# Side-chain changes in a minibinder against a bacterial Nudix protein

The target was a bacterial Nudix hydrolase domain-containing protein.

Target sequence: MSDKERFKPYAATYLIMEKDGQVLLLRRFNTGYQDGNYSLVAGHLDGGETAKQCIVREAMEEAGIAISLADLAVVHVMHRLSPAREYFDIYLRTEKWNGDIINREPHKCDELKWCRLDSLPDNMLPEVRFALEKVCRNVPYGEFGWPD

Starting binder sequence: GMTPNEKLLARLRKTKRAFARILVAVFVSIADAGDDSGEAKQIKQDLFKLYDALKAVIYIVEDMVEEERRQ

Structure prediction before any mutation:
């Protein structure tokens, strides 16, 4: 009886693609969660991959672009509590990619849109807005959704 | 433990992750070479089709696993 099951939070990665003071957002559609609100290219770590490999894979899957690992920097880590799950969300930033941005998952996303970082849309995932605001202030860590 | 379908799902997900790394490496190699030929475009498109087909198989097996758990 020496083996104890340790708590295992979920891990997800989020991509901040930045161009001329703008960030690429995607609007969630028909997912059952936060539909109609903007988020980022993102996804869960599936195991057997680094956070950089994860977001590179997700960018290819969702937007059809290739990003070199060397062009990514981790800019924020969020410890997030949602009603169903506890997460560590890793936000990675890049200004370089290959290929044309296309919506490869139209059944889960109805718009890809460049938005100015100083004028983000009102209809965003609140945790993503919180993270982007922290990144703009060079704050490397935040906590979201925890009771006071 | 794991059922045969749960073991299959784990293997398919591992394969998908490995394929994604190959897909990205090919896109980067084509870009580094400056190759915008019809052949390069066809390679990219065919690799996307293969990746999407693998995702479709995974969705089917996920449904099978979920149904077994509800029985």
């Amino acid at each position: 009886m020496s083996d104890k099951e340790r708590f295992k939070p979920y891990a997800a990665t989020y991509l901040i693609m930045e161009k001329d003071g703008q960030v690429l957002l995607l609007r969630r559609f028909n997912t059952g969660y936060q539909d109609g609100n903007y988020s980022l290219v993102a996804g869960h770590l599936d195991g057997g991959e680094t956070a950089k490999q994860c977001i590179v894979r997700e960018a290819m899957e969702e937007a059809g672009i290739a990003i070199s690992l060397a062009d990514l920097a981790v800019v924020h880590v969020m410890h997030r509590l949602s009603p169903a799950r506890e997460y560590f969300d890793i936000y990675l930033r890049t200004e370089k990619w290959n290929g044309d941005i296309i919506n490869r998952e139209p059944h889960k996303c109805d718009e890809l849109k460049w938005c100015r970082l100083d004028s983000l849309p009102d209809n965003m995932l609140p945790e993503v807005r919180f993270a982007l605001e922290k990144v703009c202030r060079n704050v490397p860590y935040g906590e979201f959704g925890w009771p006071d | 433990g794991m059922t045969p379908n749960e073991k299959l799902l784990a293997r398919l997900r591992k394969t998908k992750r490995a394929f994604a790394r190959i897909l990205v490496a090919v896109f980067v190699s084509i870009a580094d070479a400056g190759d915008d030929s019809g052949e390069a475009k066809q390679i990219k498109q065919d690799l996307f089709k293969l990746y999407d087909a693998l995702k479709a198989v995974i969705y089917i097996v996920e449904d099978m696993v979920e149904e077994e758990r509800r029985q």

All structures and effects here came from comparing computed models of the complex, and none was measured.

## Helix 1 and the neighbouring face of helix 2

The first candidate carried A31→S/R69→E. On the binder's first helix, A31 rested against target N98, while R69 on the second had no lasting contact. The candidate ranked about the same as the start and was not kept. S31 added a hydrogen bond to N98, perhaps worth little more than the bonds to water it replaced.

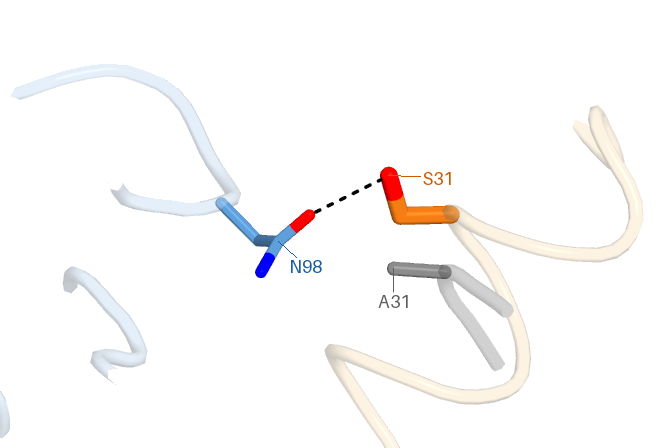
A31→S beside target N98, with the old side chain in gray, the new one in orange and the target in blue. Only one of the repeated predictions is pictured each time, with dashes for its possible hydrogen bonds; the text follows the consensus of the predictions, so the two can differ.

Next came R17→K/Y51→D. Binder R17 lay against target D46, G47 and E49, hydrogen bonding to the backbone of the first two, and Y51 on helix 2 leaned on target E61 and hydrogen bonded to it. Predicted binding was far stronger, and this became the best design so far. K17 formed a salt bridge with D46 and lay along target R57 despite their like charges, while D51 paired with target R104. Binder F48 also gained a backbone hydrogen bond to R104, although K16 lost its salt bridge to target E61. The new charge pairs probably helped, but the credit could not be divided between the changes.

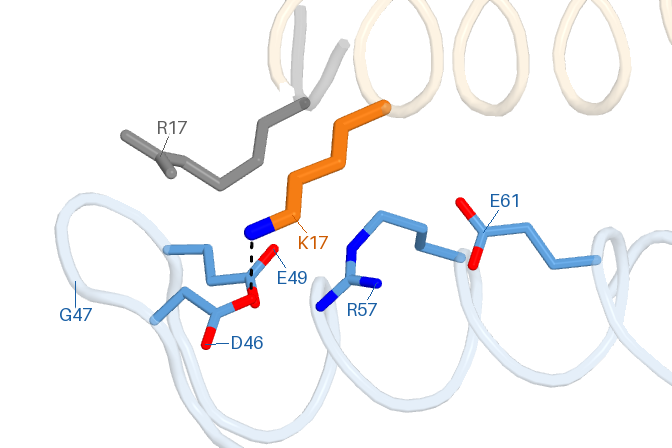
R17→K among target D46, G47, E49, R57 and E61.

V28→L lengthened a helix 1 side chain that only grazed target A66, S68 and N98. Computed binding went up, and the change was carried forward. The leucine settled against target A66, I67 and S68, so its extra reach apparently closed a gap between the helix and this loop.

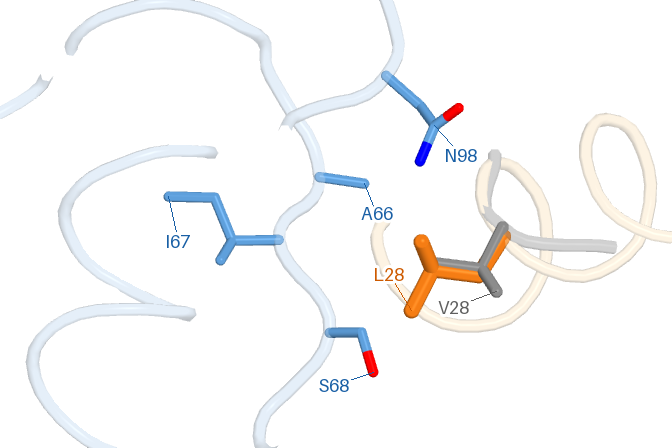
V28→L with target A66, I67, S68 and N98.

## Helix 1 opposite target D46 and M60

K17→L removed the binder charge that paired with target D46, at a position that also touched target R57. Predicted affinity was far lower, so lysine stayed. Leucine still lay against R57 but could not form the salt bridge, and helix 2 lost contacts with target R104 and H107. This single change suggested that a hydrocarbon contact was not enough here and that the charged tip mattered.

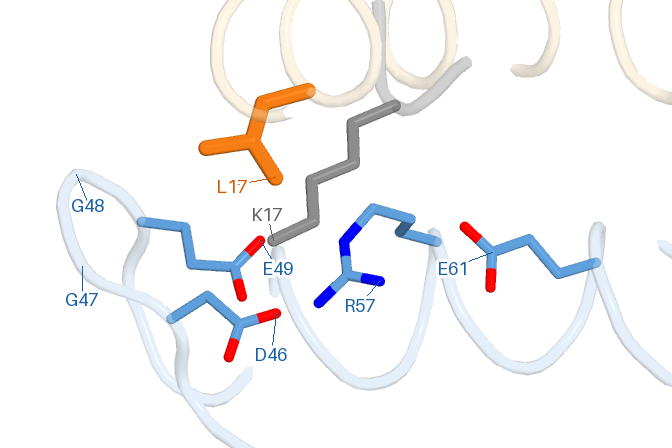
K17→L with target D46, G47, G48, E49, R57 and E61.

K17→R/A31→E returned arginine to the position paired with target D46 and put an acid where alanine met target N98. The candidate ranked far worse and was dropped. R17 hydrogen bonded to the backbone of target G47 and touched E49 and R57, without bridging to D46, while E31 stayed against N98. The missing salt bridge was a plausible cause, though the glutamate may have had its own cost.

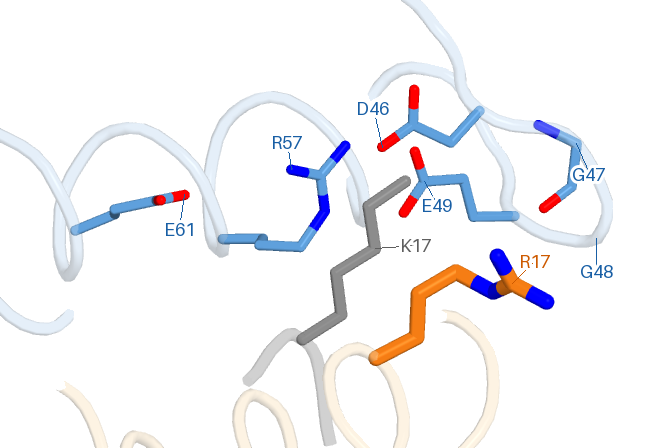
K17→R near target D46, G47, E49 and R57.

In A20→G/F27→E, the binder gave up an alanine that touched target E61 and a ring that covered target M60 and A66. Computed binding went down sharply, and neither change was kept. G20 merely brushed M60. E27 reached target A66, N98 and G99, with a hydrogen bond to the G99 backbone, but no longer touched M60. A carboxylate probably suited this nonpolar patch poorly, and glycine tends to destabilize a helix, so either could have hurt.

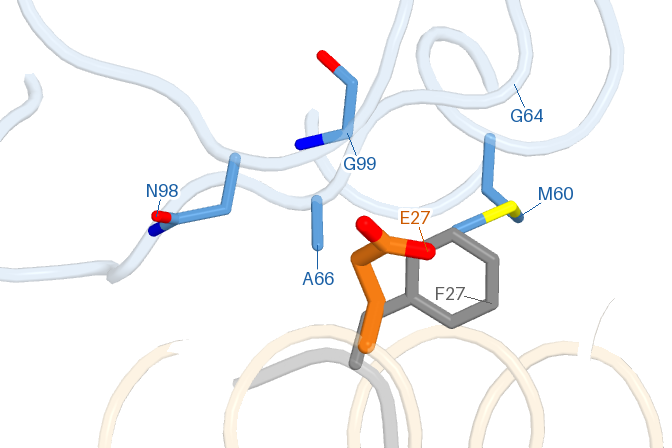
F27→E with target M60, G64, A66, N98 and G99.

K16→T/F19→L altered the margin of the binder's contact face, where K16 now scarcely reached target E61 and F19 had no regular partner. Predicted affinity was higher, making this the best design so far. T16 remained marginal and L19 made no stable contact, so their own contacts did not explain the gain. Elsewhere, binder F27 reached target G99, K55 hydrogen bonded to the backbone of target E61, and E62 paired with target K108, while L28 left target S68. The helices may have seated a little differently.

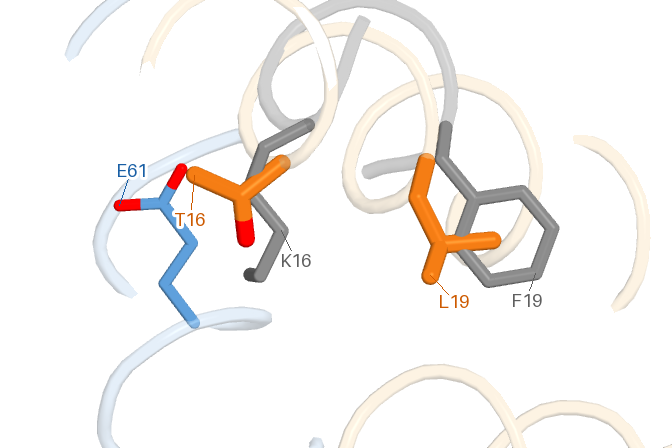
K16→T/F19→L with target E61.

K17→R/L28→I tried close relatives of the lysine that bridged to target D46 and the leucine that touched target A66. Predicted binding was weaker, and the pair was set aside. R17 bridged to both D46 and E49 of the target, and I28 kept A66, but binder R21 lost its own salt bridge to E49. The arginine may have competed with its neighbour, although the branching of isoleucine could also have mattered.

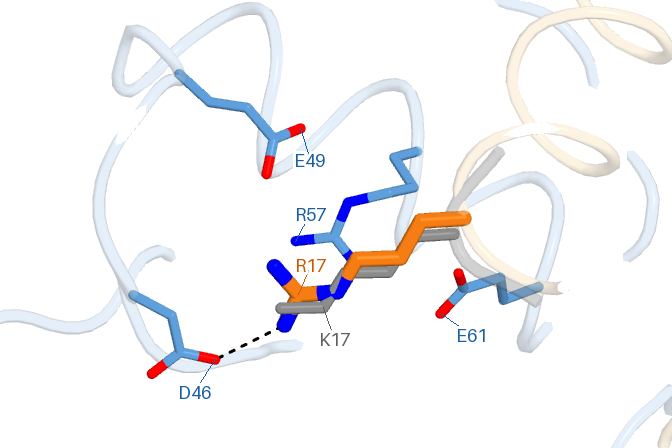
K17→R with target D46, E49, R57 and E61.

## The aromatic residues and their surroundings

K17→E/F48→Y reversed the charge facing target D46 and added a hydroxyl to the helix 2 ring that sat against target M60, G64 and R104. This candidate ranked worse and went no further. E17 placed one acid beside another at D46, and binder R21 again lost target E49. Y48 hydrogen bonded to the G64 backbone and touched target I102 and R104, but left M60. Charge repulsion and the lost methionine contact were both reasonable suspects.

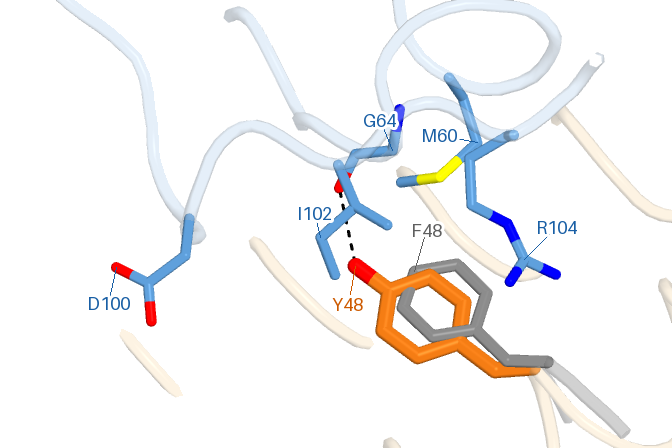
F48→Y with target M60, G64, D100, I102 and R104.

K17→N/F48→Y combined the same change to the ring over target M60 with a neutral amide in place of the lysine at target D46. Predicted affinity fell far below that of the best design so far. N17 offered D46 a hydrogen bond instead of a salt bridge, Y48 again left M60, and binder R21 parted from target E49. Weaker charge pairing likely contributed, but the contacts did not explain why asparagine fared worse than glutamate.

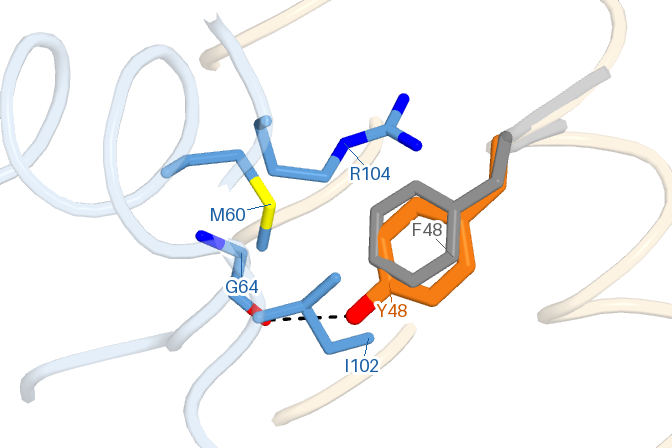
F48→Y beside target M60, G64, I102 and R104.

I22→L changed a helix 1 residue with no persistent target contact. Computed binding was essentially unchanged, and isoleucine was retained. Leucine found no partner either, as might be expected of a conservative swap away from the contact face.

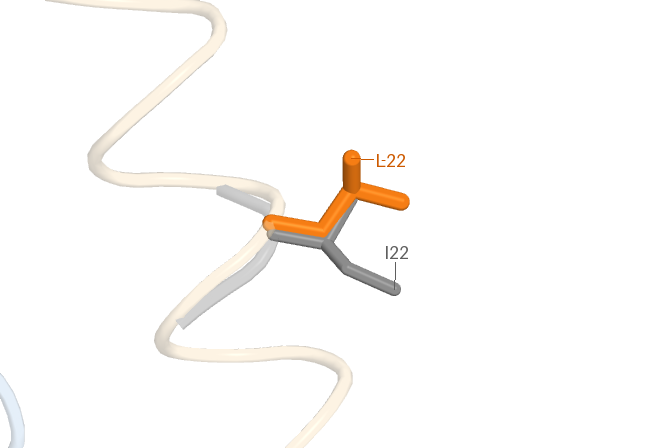
I22→L, with no target residue near enough to draw.

K17→R/F48→Y kept a positive charge where lysine paired with target D46, and again replaced the phenylalanine on target M60. Computed binding went down, so neither change was adopted. R17 preserved the D46 salt bridge, and binder Y59 gained a hydrogen bond to target H107, but Y48 left M60 and F27 slipped off target G99. Every tyrosine variant at 48 lost the methionine contact, which suggested a preference for phenylalanine, though that change was never made alone.

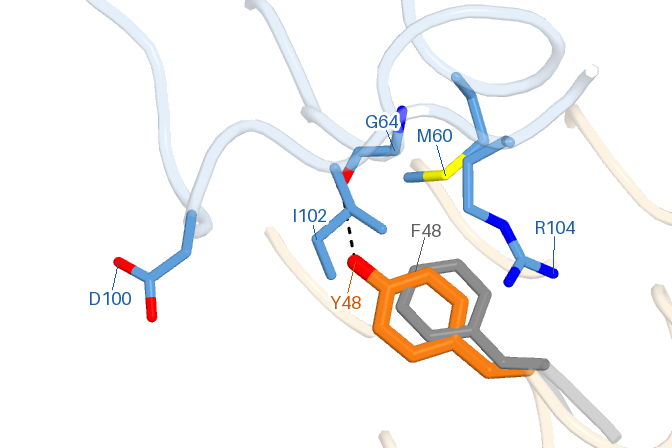
F48→Y among target M60, G64, D100, I102 and R104.

F27→L replaced the binder ring spanning target M60, A66 and G99 with a smaller nonpolar group. Predicted binding weakened, and phenylalanine stayed. Leucine touched only A66, and binder E62 lost its salt bridge to target K108. Like glutamate earlier, leucine missed M60, so the position seemed to need the breadth of the ring as well as its nonpolar character.

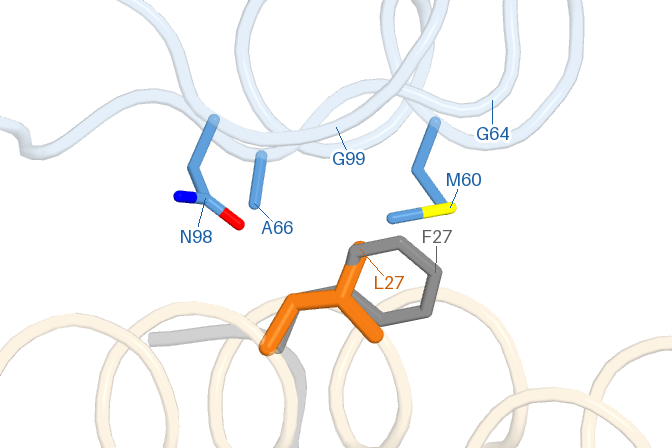
F27→L with target M60, G64, A66, N98 and G99.

## The charged flanks and the binder's loop

K17→Y/D52→R altered both helices, at residues that formed salt bridges with target D46 and R104 respectively. The candidate ranked far worse and was discarded. Y17 hydrogen bonded to D46 and lay against target R57, whereas R52 found no stable partner. Binder R21 also lost target E49, and F48 lost its backbone hydrogen bond to R104. The broken charge pairs probably drove the loss, with arginine a poor match for the positive R104.

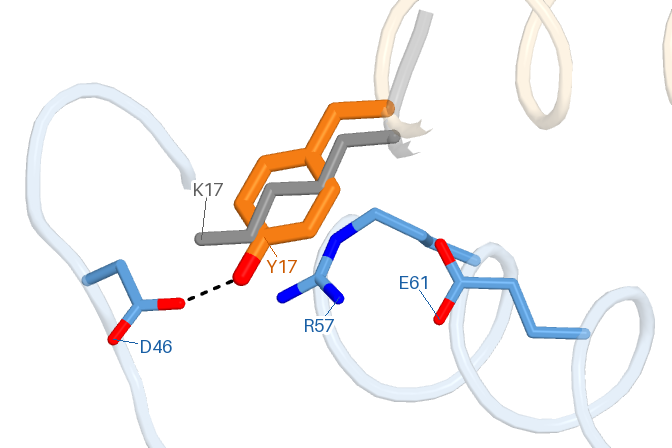
K17→Y with target D46, R57 and E61.

K17→Q/R21→E took away the helix 1 charges that paired with target D46 and E49. Predicted binding was much weaker, and the best design so far stood. Q17 turned to hydrogen bond with E49 and the backbone of target G47, while E21 only skimmed target Q53. Binder R13 took over the bridge to D46, but V24 came away from target V56 and M60. The two basic residues may therefore have helped hold the helix against the nonpolar patch.

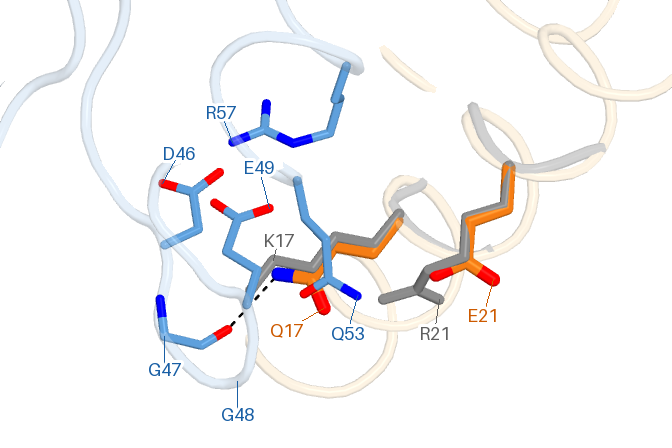
K17→Q/R21→E, with the old binder laid onto the new pose, near target D46, G47, E49, Q53 and R57.

D36→N neutralized a residue in the binder's loop that had no sustained contact with the target. Predicted affinity stayed about level, and the change was not taken up. N36 likewise had no partner. The salt bridge from binder E62 to target K108 disappeared, hinting that it contributed little.

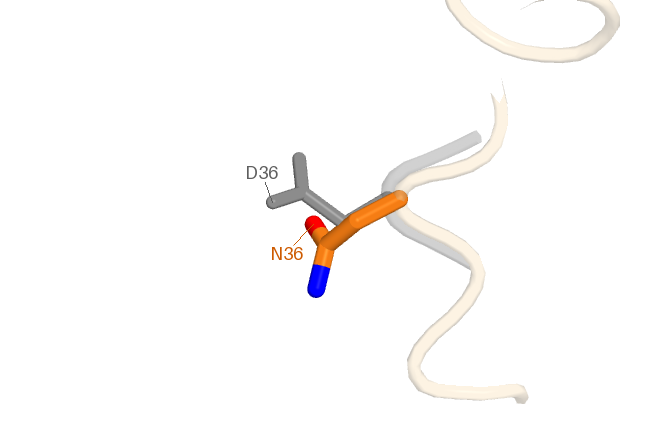
D36→N, with no target residue close enough to show.

## The interface as a whole

The best design overall carried K16→T/R17→K/F19→L/V28→L/Y51→D, and its predicted binding was far stronger than that of the start.

Final binder sequence: GMTPNEKLLARLRKTTKALARILVAVFLSIADAGDDSGEAKQIKQDLFKLDDALKAVIYIVEDMVEEERRQ

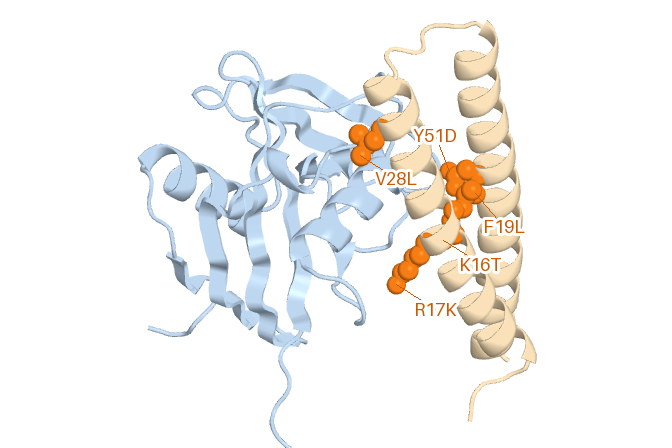
The final complex, with the target in pale blue, the binder in pale orange and the side chains that differ from the start as orange spheres.

The predictions favored a nonpolar centre flanked by complementary charges. In the confidently modelled final interface, binder L23, V24, F27 and F48 gathered around target M60, with the small A20 and A31 against target E61 and N98. Phenylalanine was preferred to leucine at 27, and leucine to valine at 28, beside target A66. The case for phenylalanine at 48 rested on paired changes.

On one flank, the models favored lysine at binder position 17 for target D46, supported by R21 opposite target E49. Every candidate that replaced this lysine ranked worse, even with arginine, though only leucine was tried alone. On the other flank, they favored acids at 51 and 52 facing target R104, with K55 bonding to the target backbone nearby. T16 and L19 helped as a pair for unclear reasons.

The predictions argued against removing or reversing the charges facing target D46, E49 and R104, and against side chains that withdrew from M60. New hydrogen bonds did not make up for such losses, and conservative changes at binder positions 22 and 36 made little difference.